# Editing a nanobody against a bacterial endonuclease

The target is an endonuclease from Bacteria candidate phyla.

Target sequence: MKEEYRVYVLYSEGLKQTYTGHTGSLDRRLFRHNNGLEKSTKHGAPWILIYEEPFSTRTEAIKKEKELKTGKGRDFLKSFRPGSPPRRTKD

Starting nanobody, numbered sequentially along its chain: QLQLVESGGGLVQAGGSMRLSCAASRNIYNYLVGWHRQAPGKQRELVAKIIGSYIDYADSVKGRFTISRDNTKNTVYLQMNSLKVEDTAVYYCAAIKFFSSDWYWGQGTQVTVSS

In silico complex, binder last:
């Protein structure tokens, strides 16, 4: 009866790219991504989980997924490059 | 507002081990958390970072340092093995939430490696 959806972001070291999706079963979906069972991601395996967030409805998960597909995830990982420390903020 | 508190630093002989802790004031599961260090007269450098299952290290510490996370305690650790005198620095914990521009820094903890 209880439904739980997760929005997730994966990172491919080989491609230096991210993949964003949602699923009702993150463990099963991650297995598929990393075992050649998903056409869109098979060439980037292995995929590393870098983000997940649960939602009680699919509509909320889809909304969050669209936010994350702006491509900023890949740029975000670069902000921790050695020798380039982040600036301190007020908050 | 997120607060970060480092602990575990001190004096250790070369070849020794030390574990640093970065305790967060709230859940940091979806934060990119990094350990940085600054030696006297040098620029601050990233040592290790973690977000989700993604972990990366500076070349100078690979194989010697291990970053890990305990989500039940909102704490990120840096296990430092085979310490060298050149590892002497103030170590800082820093965190940023995914897709945010707001960085949070701890106060730093001193690590001194003596020969």
């Amino acid at each position: 009866m209880k439904e739980e959806y997760r929005v997730y972001v994966l990172y491919s070291e080989g491609l230096k790219q991210t993949y964003t999706g949602h699923t009702g079963s993150l463990d099963r979906r991650l297995f598929r991504h990393n075992n050649g069972l998903e056409k869109s991601t098979k060439h980037g395996a292995p995929w590393i989980l870098i983000y997940e967030e649960p939602f009680s409805t699919r509509t909320e998960a889809i909304k969050k997924e669209k936010e994350l597909k702006t491509g900023k995830g890949r740029d975000f990982l670069k902000s921790f490059r050695p020798g380039s420390p982040p600036r301190r903020t007020k908050d | 507002q997120l607060q970060l508190v480092e602990s575990g630093g001190g004096l250790v002989q070369a070849g020794g081990s030390m574990r640093l802790s970065c305790a967060a004031s709230r859940n940091i599961y979806n934060y990119l958390v990094g350990w940085h260090r600054q030696a006297p007269g040098k620029q601050r450098e990233l040592v290790a970072k973690i977000i989700g299952s993604y972990i990366d290290y500076a070349d100078s510490v690979k194989g010697r340092f291990t970053i890990s996370r305990d989500n039940t305690k909102n704490t990120v650790y840096l296990q430092m093995n085979s310490l060298k005198v050149e590892d002497t620095a103030v170590y800082y914990c820093a965190a940023i939430k995914f897709f945010s521009s707001d960085w949070y820094w701890g106060q730093g903890t001193q690590v001194t490696v003596s020969s």

All effects described here come from assessing the interface in computationally predicted structures, so neither structures nor outcomes are measured.

## 1. I51Y

I51Y, in the nanobody's CDR2 loop, is predicted to impair binding relative to the starting design, our first template. The isoleucine rests against target I50, pairing two compact hydrophobic side chains. With tyrosine, the complex cannot be modelled confidently, so crowding by the larger ring is only a possible explanation.

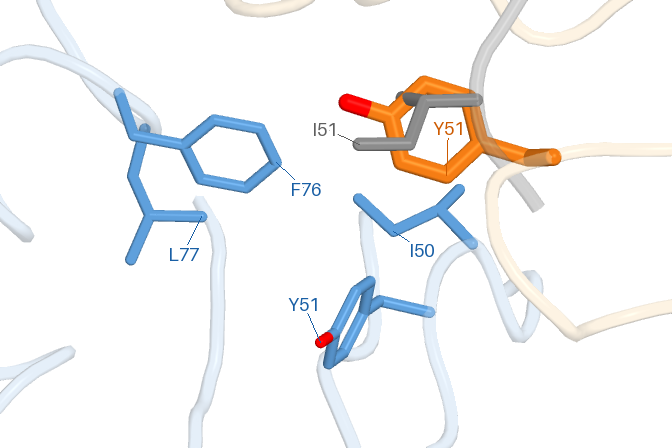
I51Y, with the old side chain in gray, the new one in orange, and target I50, Y51, F76 and L77 in blue. Throughout, dashed lines are the polar contacts of just the one model drawn; the discussion ignores those that don't recur across predictions.

## 2. Y54N

The modelled interaction gets weaker with Y54N, also in CDR2. The template's tyrosine lies across target Y11, I48, I50 and L77, a largely hydrophobic patch. Asparagine has no reliable placement, but it is probably too short and polar to cover that surface.

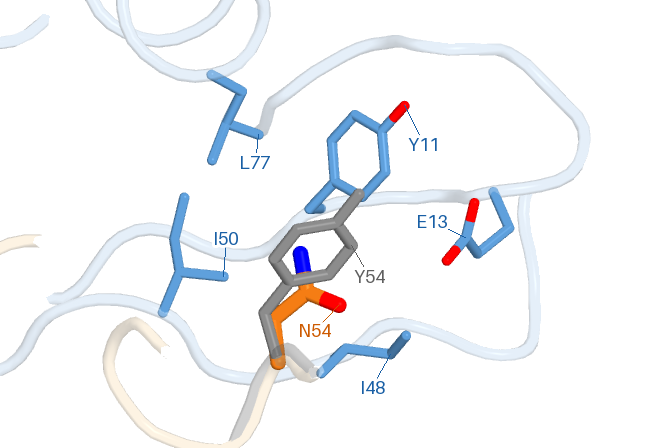
Y54N laid onto the template's pose, near target Y11, E13, I48, I50 and L77.

## 3. F99Y

Adding a hydroxyl to a CDR3 ring through F99Y is expected to reduce affinity. Phenylalanine sits against target L68, K72 and G73, while the tyrosine's position is uncertain. Burying a hydroxyl without a hydrogen-bond partner is costly, which could be the difficulty here.

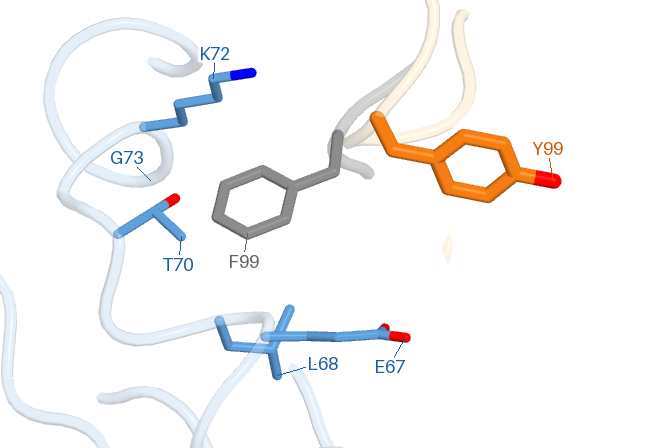
F99Y superimposed on the template's pose, beside target L68, K72 and G73.

## 4. Y29G

Y29G, in CDR1, comes out behind in the prediction. The tyrosine both leans on target E52 and forms a hydrogen bond with it. Glycine removes the side chain and frees the backbone. Either change might hurt, and the variant's model is too uncertain to separate them.

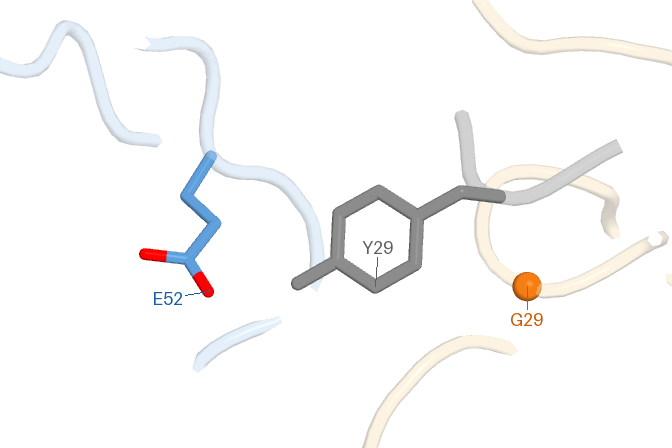
Y29G next to target E52.

## 5. F98M

Predicted binding is reduced by F98M in CDR3. The original ring nestles among target V9, I50, Y51, L68 and F76, where strand and helix residues form a hydrophobic pocket. Methionine yields no dependable arrangement. It is also hydrophobic, so the loss suggests that a ring's breadth and rigidity matter here.

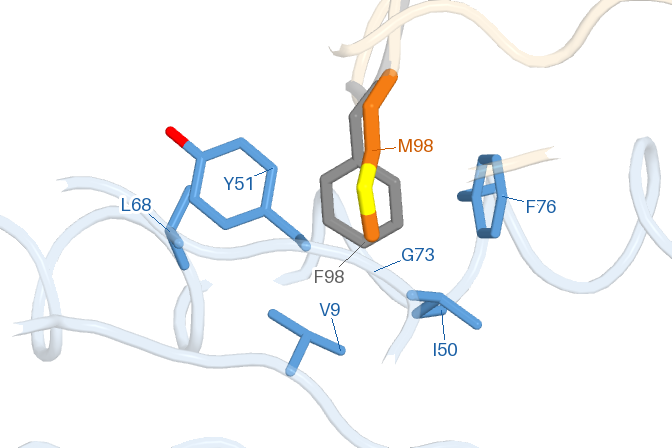
F98M among target V9, I50, Y51, L68 and F76.

## 6. F98D

At the same position, F98D is predicted to impair binding. It replaces the ring that fills the target's hydrophobic pocket with a short, negatively charged side chain. Its contacts cannot be assigned, but stripping water from a carboxylate in such surroundings is likely to be unfavorable. The starting design remains the template.

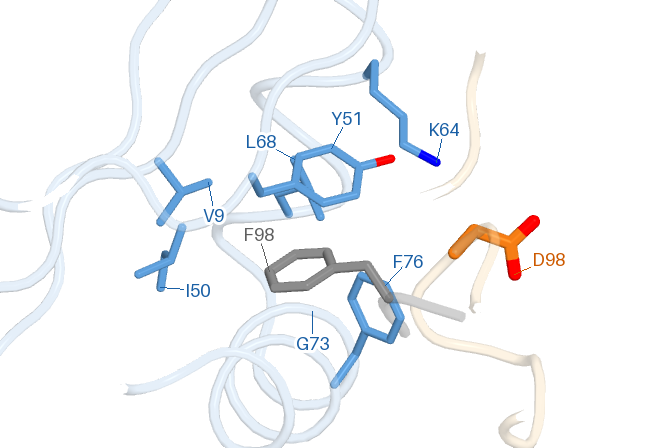
F98D with target V9, I50, Y51, K64, L68 and F76.

## 7. F99L

With F99L in CDR3, the modelled interaction gets stronger. Where phenylalanine touches target L68, K72 and G73, leucine keeps K72 and picks up F76. A smaller, branched hydrophobic group may fit this helical surface more comfortably than a flat ring. F99L is carried forward into the template.

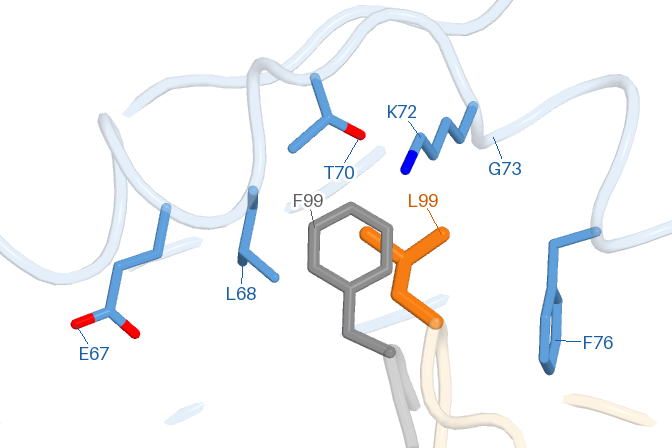
F99L alongside target L68, K72, G73 and F76.

## 8. K97G

K97G is expected to reduce affinity compared with the new template. This CDR3 lysine only grazes target F76, so direct contact explains little, and the glycine variant gives no trustworthy structure. Extra flexibility might unsettle the neighboring binder residues I96, F98 and L99, which all meet the target.

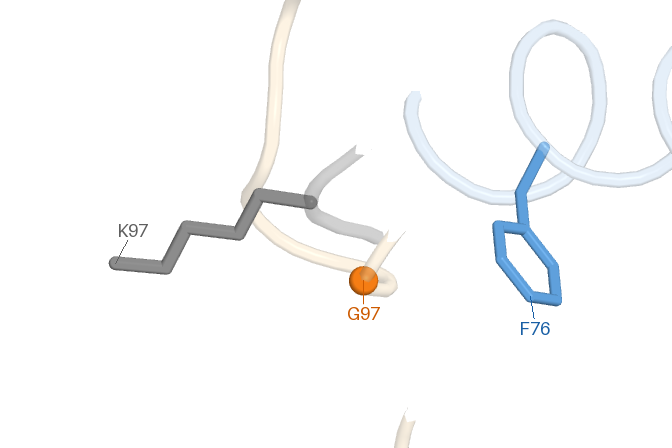
K97G near target F76.

## 9. F98Y

F98Y comes out ahead in the prediction. Tyrosine preserves this CDR3 position's contacts with target V9, I50, Y51, L68 and F76, and also reaches G73. No hydrogen bond is evident, so the gain plausibly comes from filling the pocket more completely while keeping the ring. The template now carries F98Y+F99L.

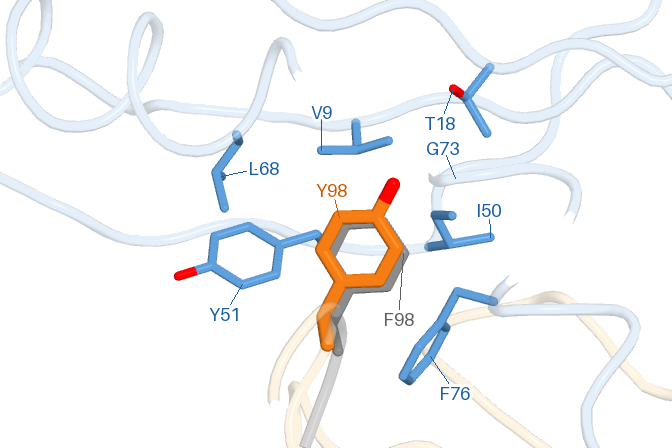
F98Y surrounded by target V9, I50, Y51, L68, G73 and F76.

## 10. Y98N

Predicted binding is sharply reduced by Y98N. The edit removes the ring spanning the target's pocket from V9 and I50 to G73 and F76, and asparagine cannot be placed with confidence. Together with the methionine and aspartate variants, this points to a preference for an aromatic side chain. Y98 stays.

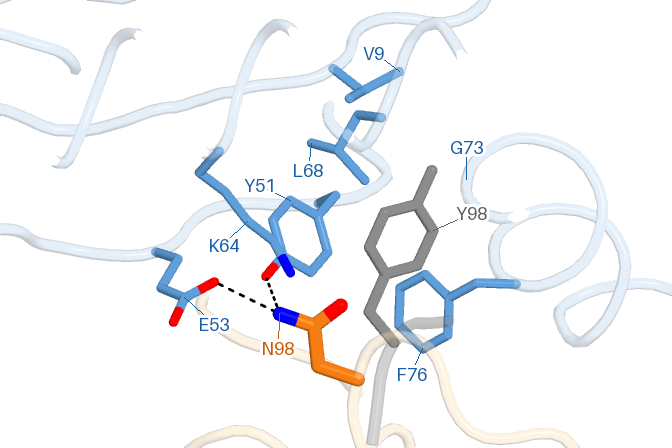
Y98N with target V9, Y51, L68, G73 and F76.

## 11. D102S

The CDR3 edit D102S makes the modelled interaction much weaker. Aspartate merely brushes target T89, and the serine variant's binding geometry is unresolved, so the contacts do not account for a loss this large. The aspartate might contribute through its charge or by supporting the loop's shape.

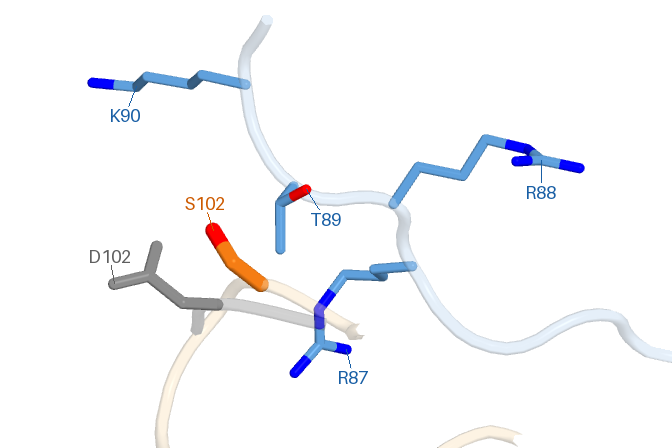
D102S laid onto the template's pose, near target R87, R88, T89 and K90.

## 12. L99I

L99I falls far behind in the prediction. In the current template, this CDR3 leucine touches target L68 as well as K72 and F76, whereas isoleucine has no reliable placement. The two are the same size, but isoleucine branches closer to the backbone. That may spoil the fit or alter the loop's conformation.

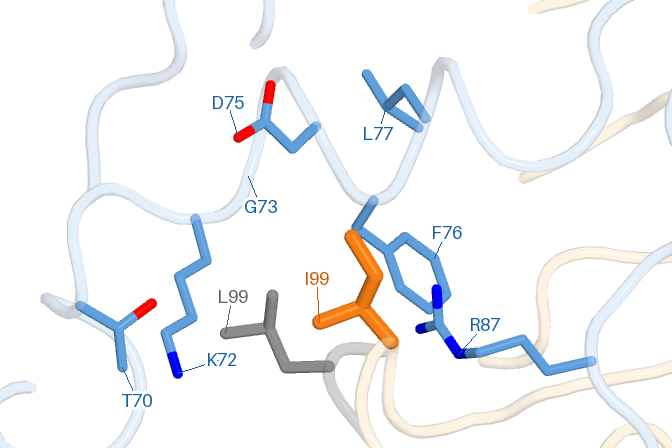
L99I overlaid on the template's pose, with target K72, G73 and F76.

## 13. W103F

Shrinking a CDR3 aromatic with W103F is expected to reduce affinity greatly. Tryptophan lies against target S79, F80 and R87. Phenylalanine may be too small to bridge those residues as the double ring does, although the variant's structure is too uncertain to show this.

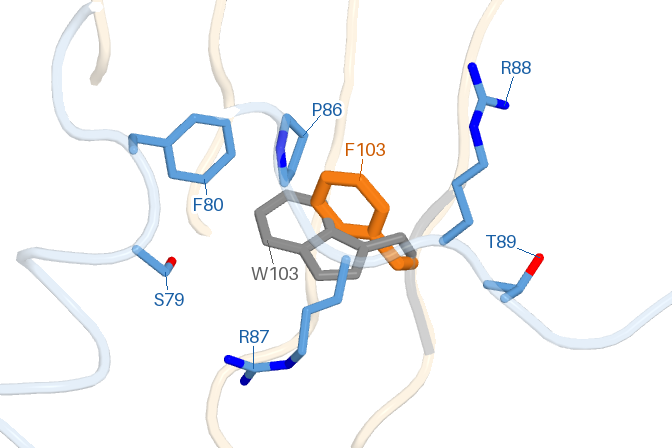
W103F placed on the template's pose, beside target S79, F80, P86 and R87.

## 14. Y104Q

Y104Q, at the end of CDR3, is predicted to impair binding severely. Tyrosine makes only glancing contact with target T89, and glutamine makes no consistent contact at all. Elsewhere, the binder's framework residue H36 loses its packing against target F80. The effect may therefore be indirect, with Y104 helping to position other parts of the nanobody.

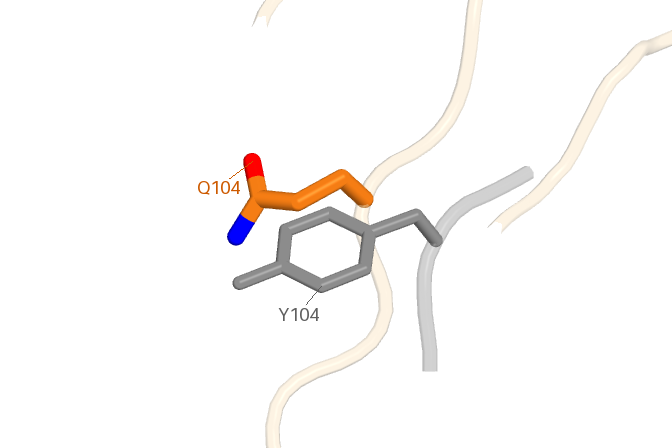
Y104Q, with no target residue close enough to be drawn.

## 15. K49F

K49F, in CDR2, is expected to enhance affinity. Lysine touches target F80 and donates a hydrogen bond to the backbone of target L77. Phenylalanine gives up that bond and settles against both F80 and P82, whose rings make good partners for an aromatic side chain.

The framework also engages further. Binder Q43 meets target P85, while binder L46 gains contact with target P82 and a backbone-to-backbone hydrogen bond with G83. In exchange, binder H36 leaves target F80, and binder Y54 leaves target I50 and L77. The closer fit to the target's proline-rich loop appears to outweigh these losses. The template becomes K49F+F98Y+F99L.

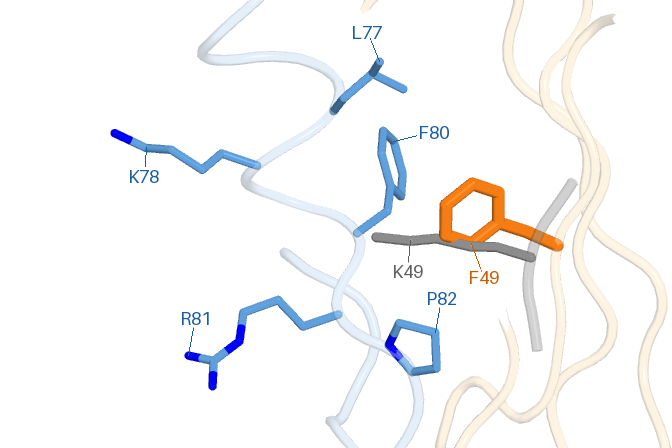
K49F beside target L77, F80, R81 and P82.

## 16. I51F

The modelled interaction gets weaker with I51F in CDR2. Phenylalanine retains isoleucine's contact with target I50 and adds F76 and L77, but binder Y98 loses its own contact with I50. The new ring may intrude on space that Y98 uses well. Since tyrosine also fares worse at position 51, a compact side chain seems preferable, and I51 stays.

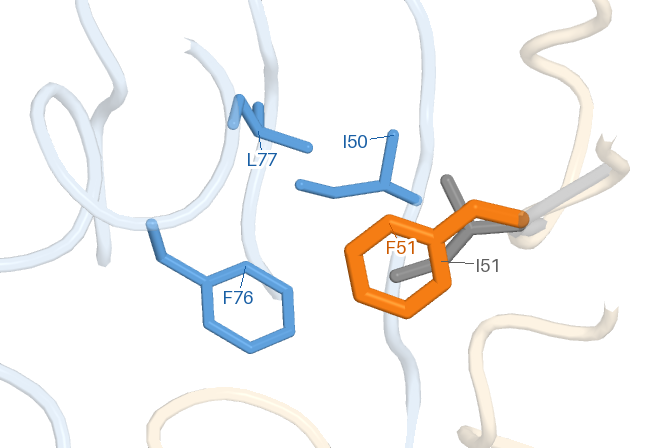
I51F with target I50, F76 and L77.

## 17. L99W

Predicted binding is greatly reduced with L99W in CDR3. Leucine fits against target L68, K72 and F76, while the tryptophan variant has no convincing bound arrangement. Excess bulk is a likely cause, consistent with leucine outperforming phenylalanine, though the isoleucine result suggests that shape matters as well as size.

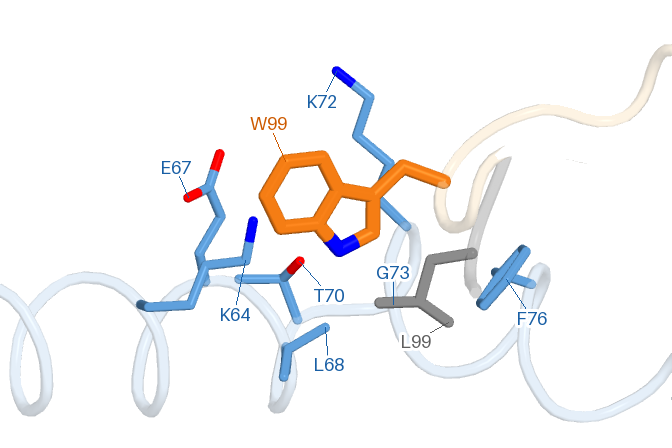
L99W among target L68, K72, G73 and F76.

## 18. Y57I

Y57I, in CDR2, leaves predicted binding essentially unchanged. Both side chains only skim target P82, which may explain the tolerance. Binder Q43 loses contact with target P85, and binder Y98 with target L68, without an evident net cost. The template keeps Y57.

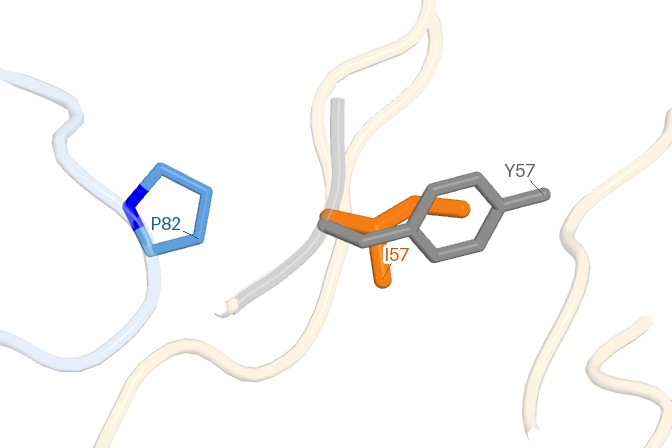
Y57I near target P82.

## The resulting design

The best design is K49F+F98Y+F99L, which comes out far ahead of the starting nanobody in the prediction. Its interface is modelled with moderate confidence.

Final sequence: QLQLVESGGGLVQAGGSMRLSCAASRNIYNYLVGWHRQAPGKQRELVAFIIGSYIDYADSVKGRFTISRDNTKNTVYLQMNSLKVEDTAVYYCAAIKYLSSDWYWGQGTQVTVSS

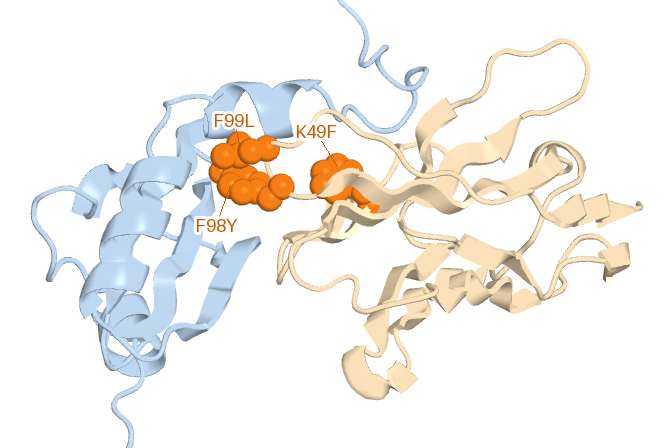
The whole final complex, with the target in pale blue, the binder in pale orange, and the K49F, F98Y and F99L side chains as orange spheres.

## What this target wants from a binder

The predictions favor closely fitted hydrophobic side chains in CDR3. Binder position 98 does best with an aromatic ring, preferably tyrosine, in the pocket formed by target V9, I50, Y51, L68 and F76. Position 99 favors leucine against target L68, K72 and F76, and position 103 favors tryptophan over phenylalanine beside target F80.

Around this core, the models prefer phenylalanine at binder position 49, against target F80 and P82, with the framework lying along the target's proline-rich loop. They also favor keeping the compact binder I51 on target I50, binder Y54 over target Y11 and I48, and binder Y29 against target E52.

The edits to avoid, according to these predictions, are non-aromatic replacements at 98, rings at 51, aromatics or isoleucine at 99, and small replacements for the tyrosines at 29 and 54. Binder K97, D102 and Y104 are also worth preserving: they hardly touch the target, yet the replacement tried at each reduces predicted binding, sharply so at 102 and 104.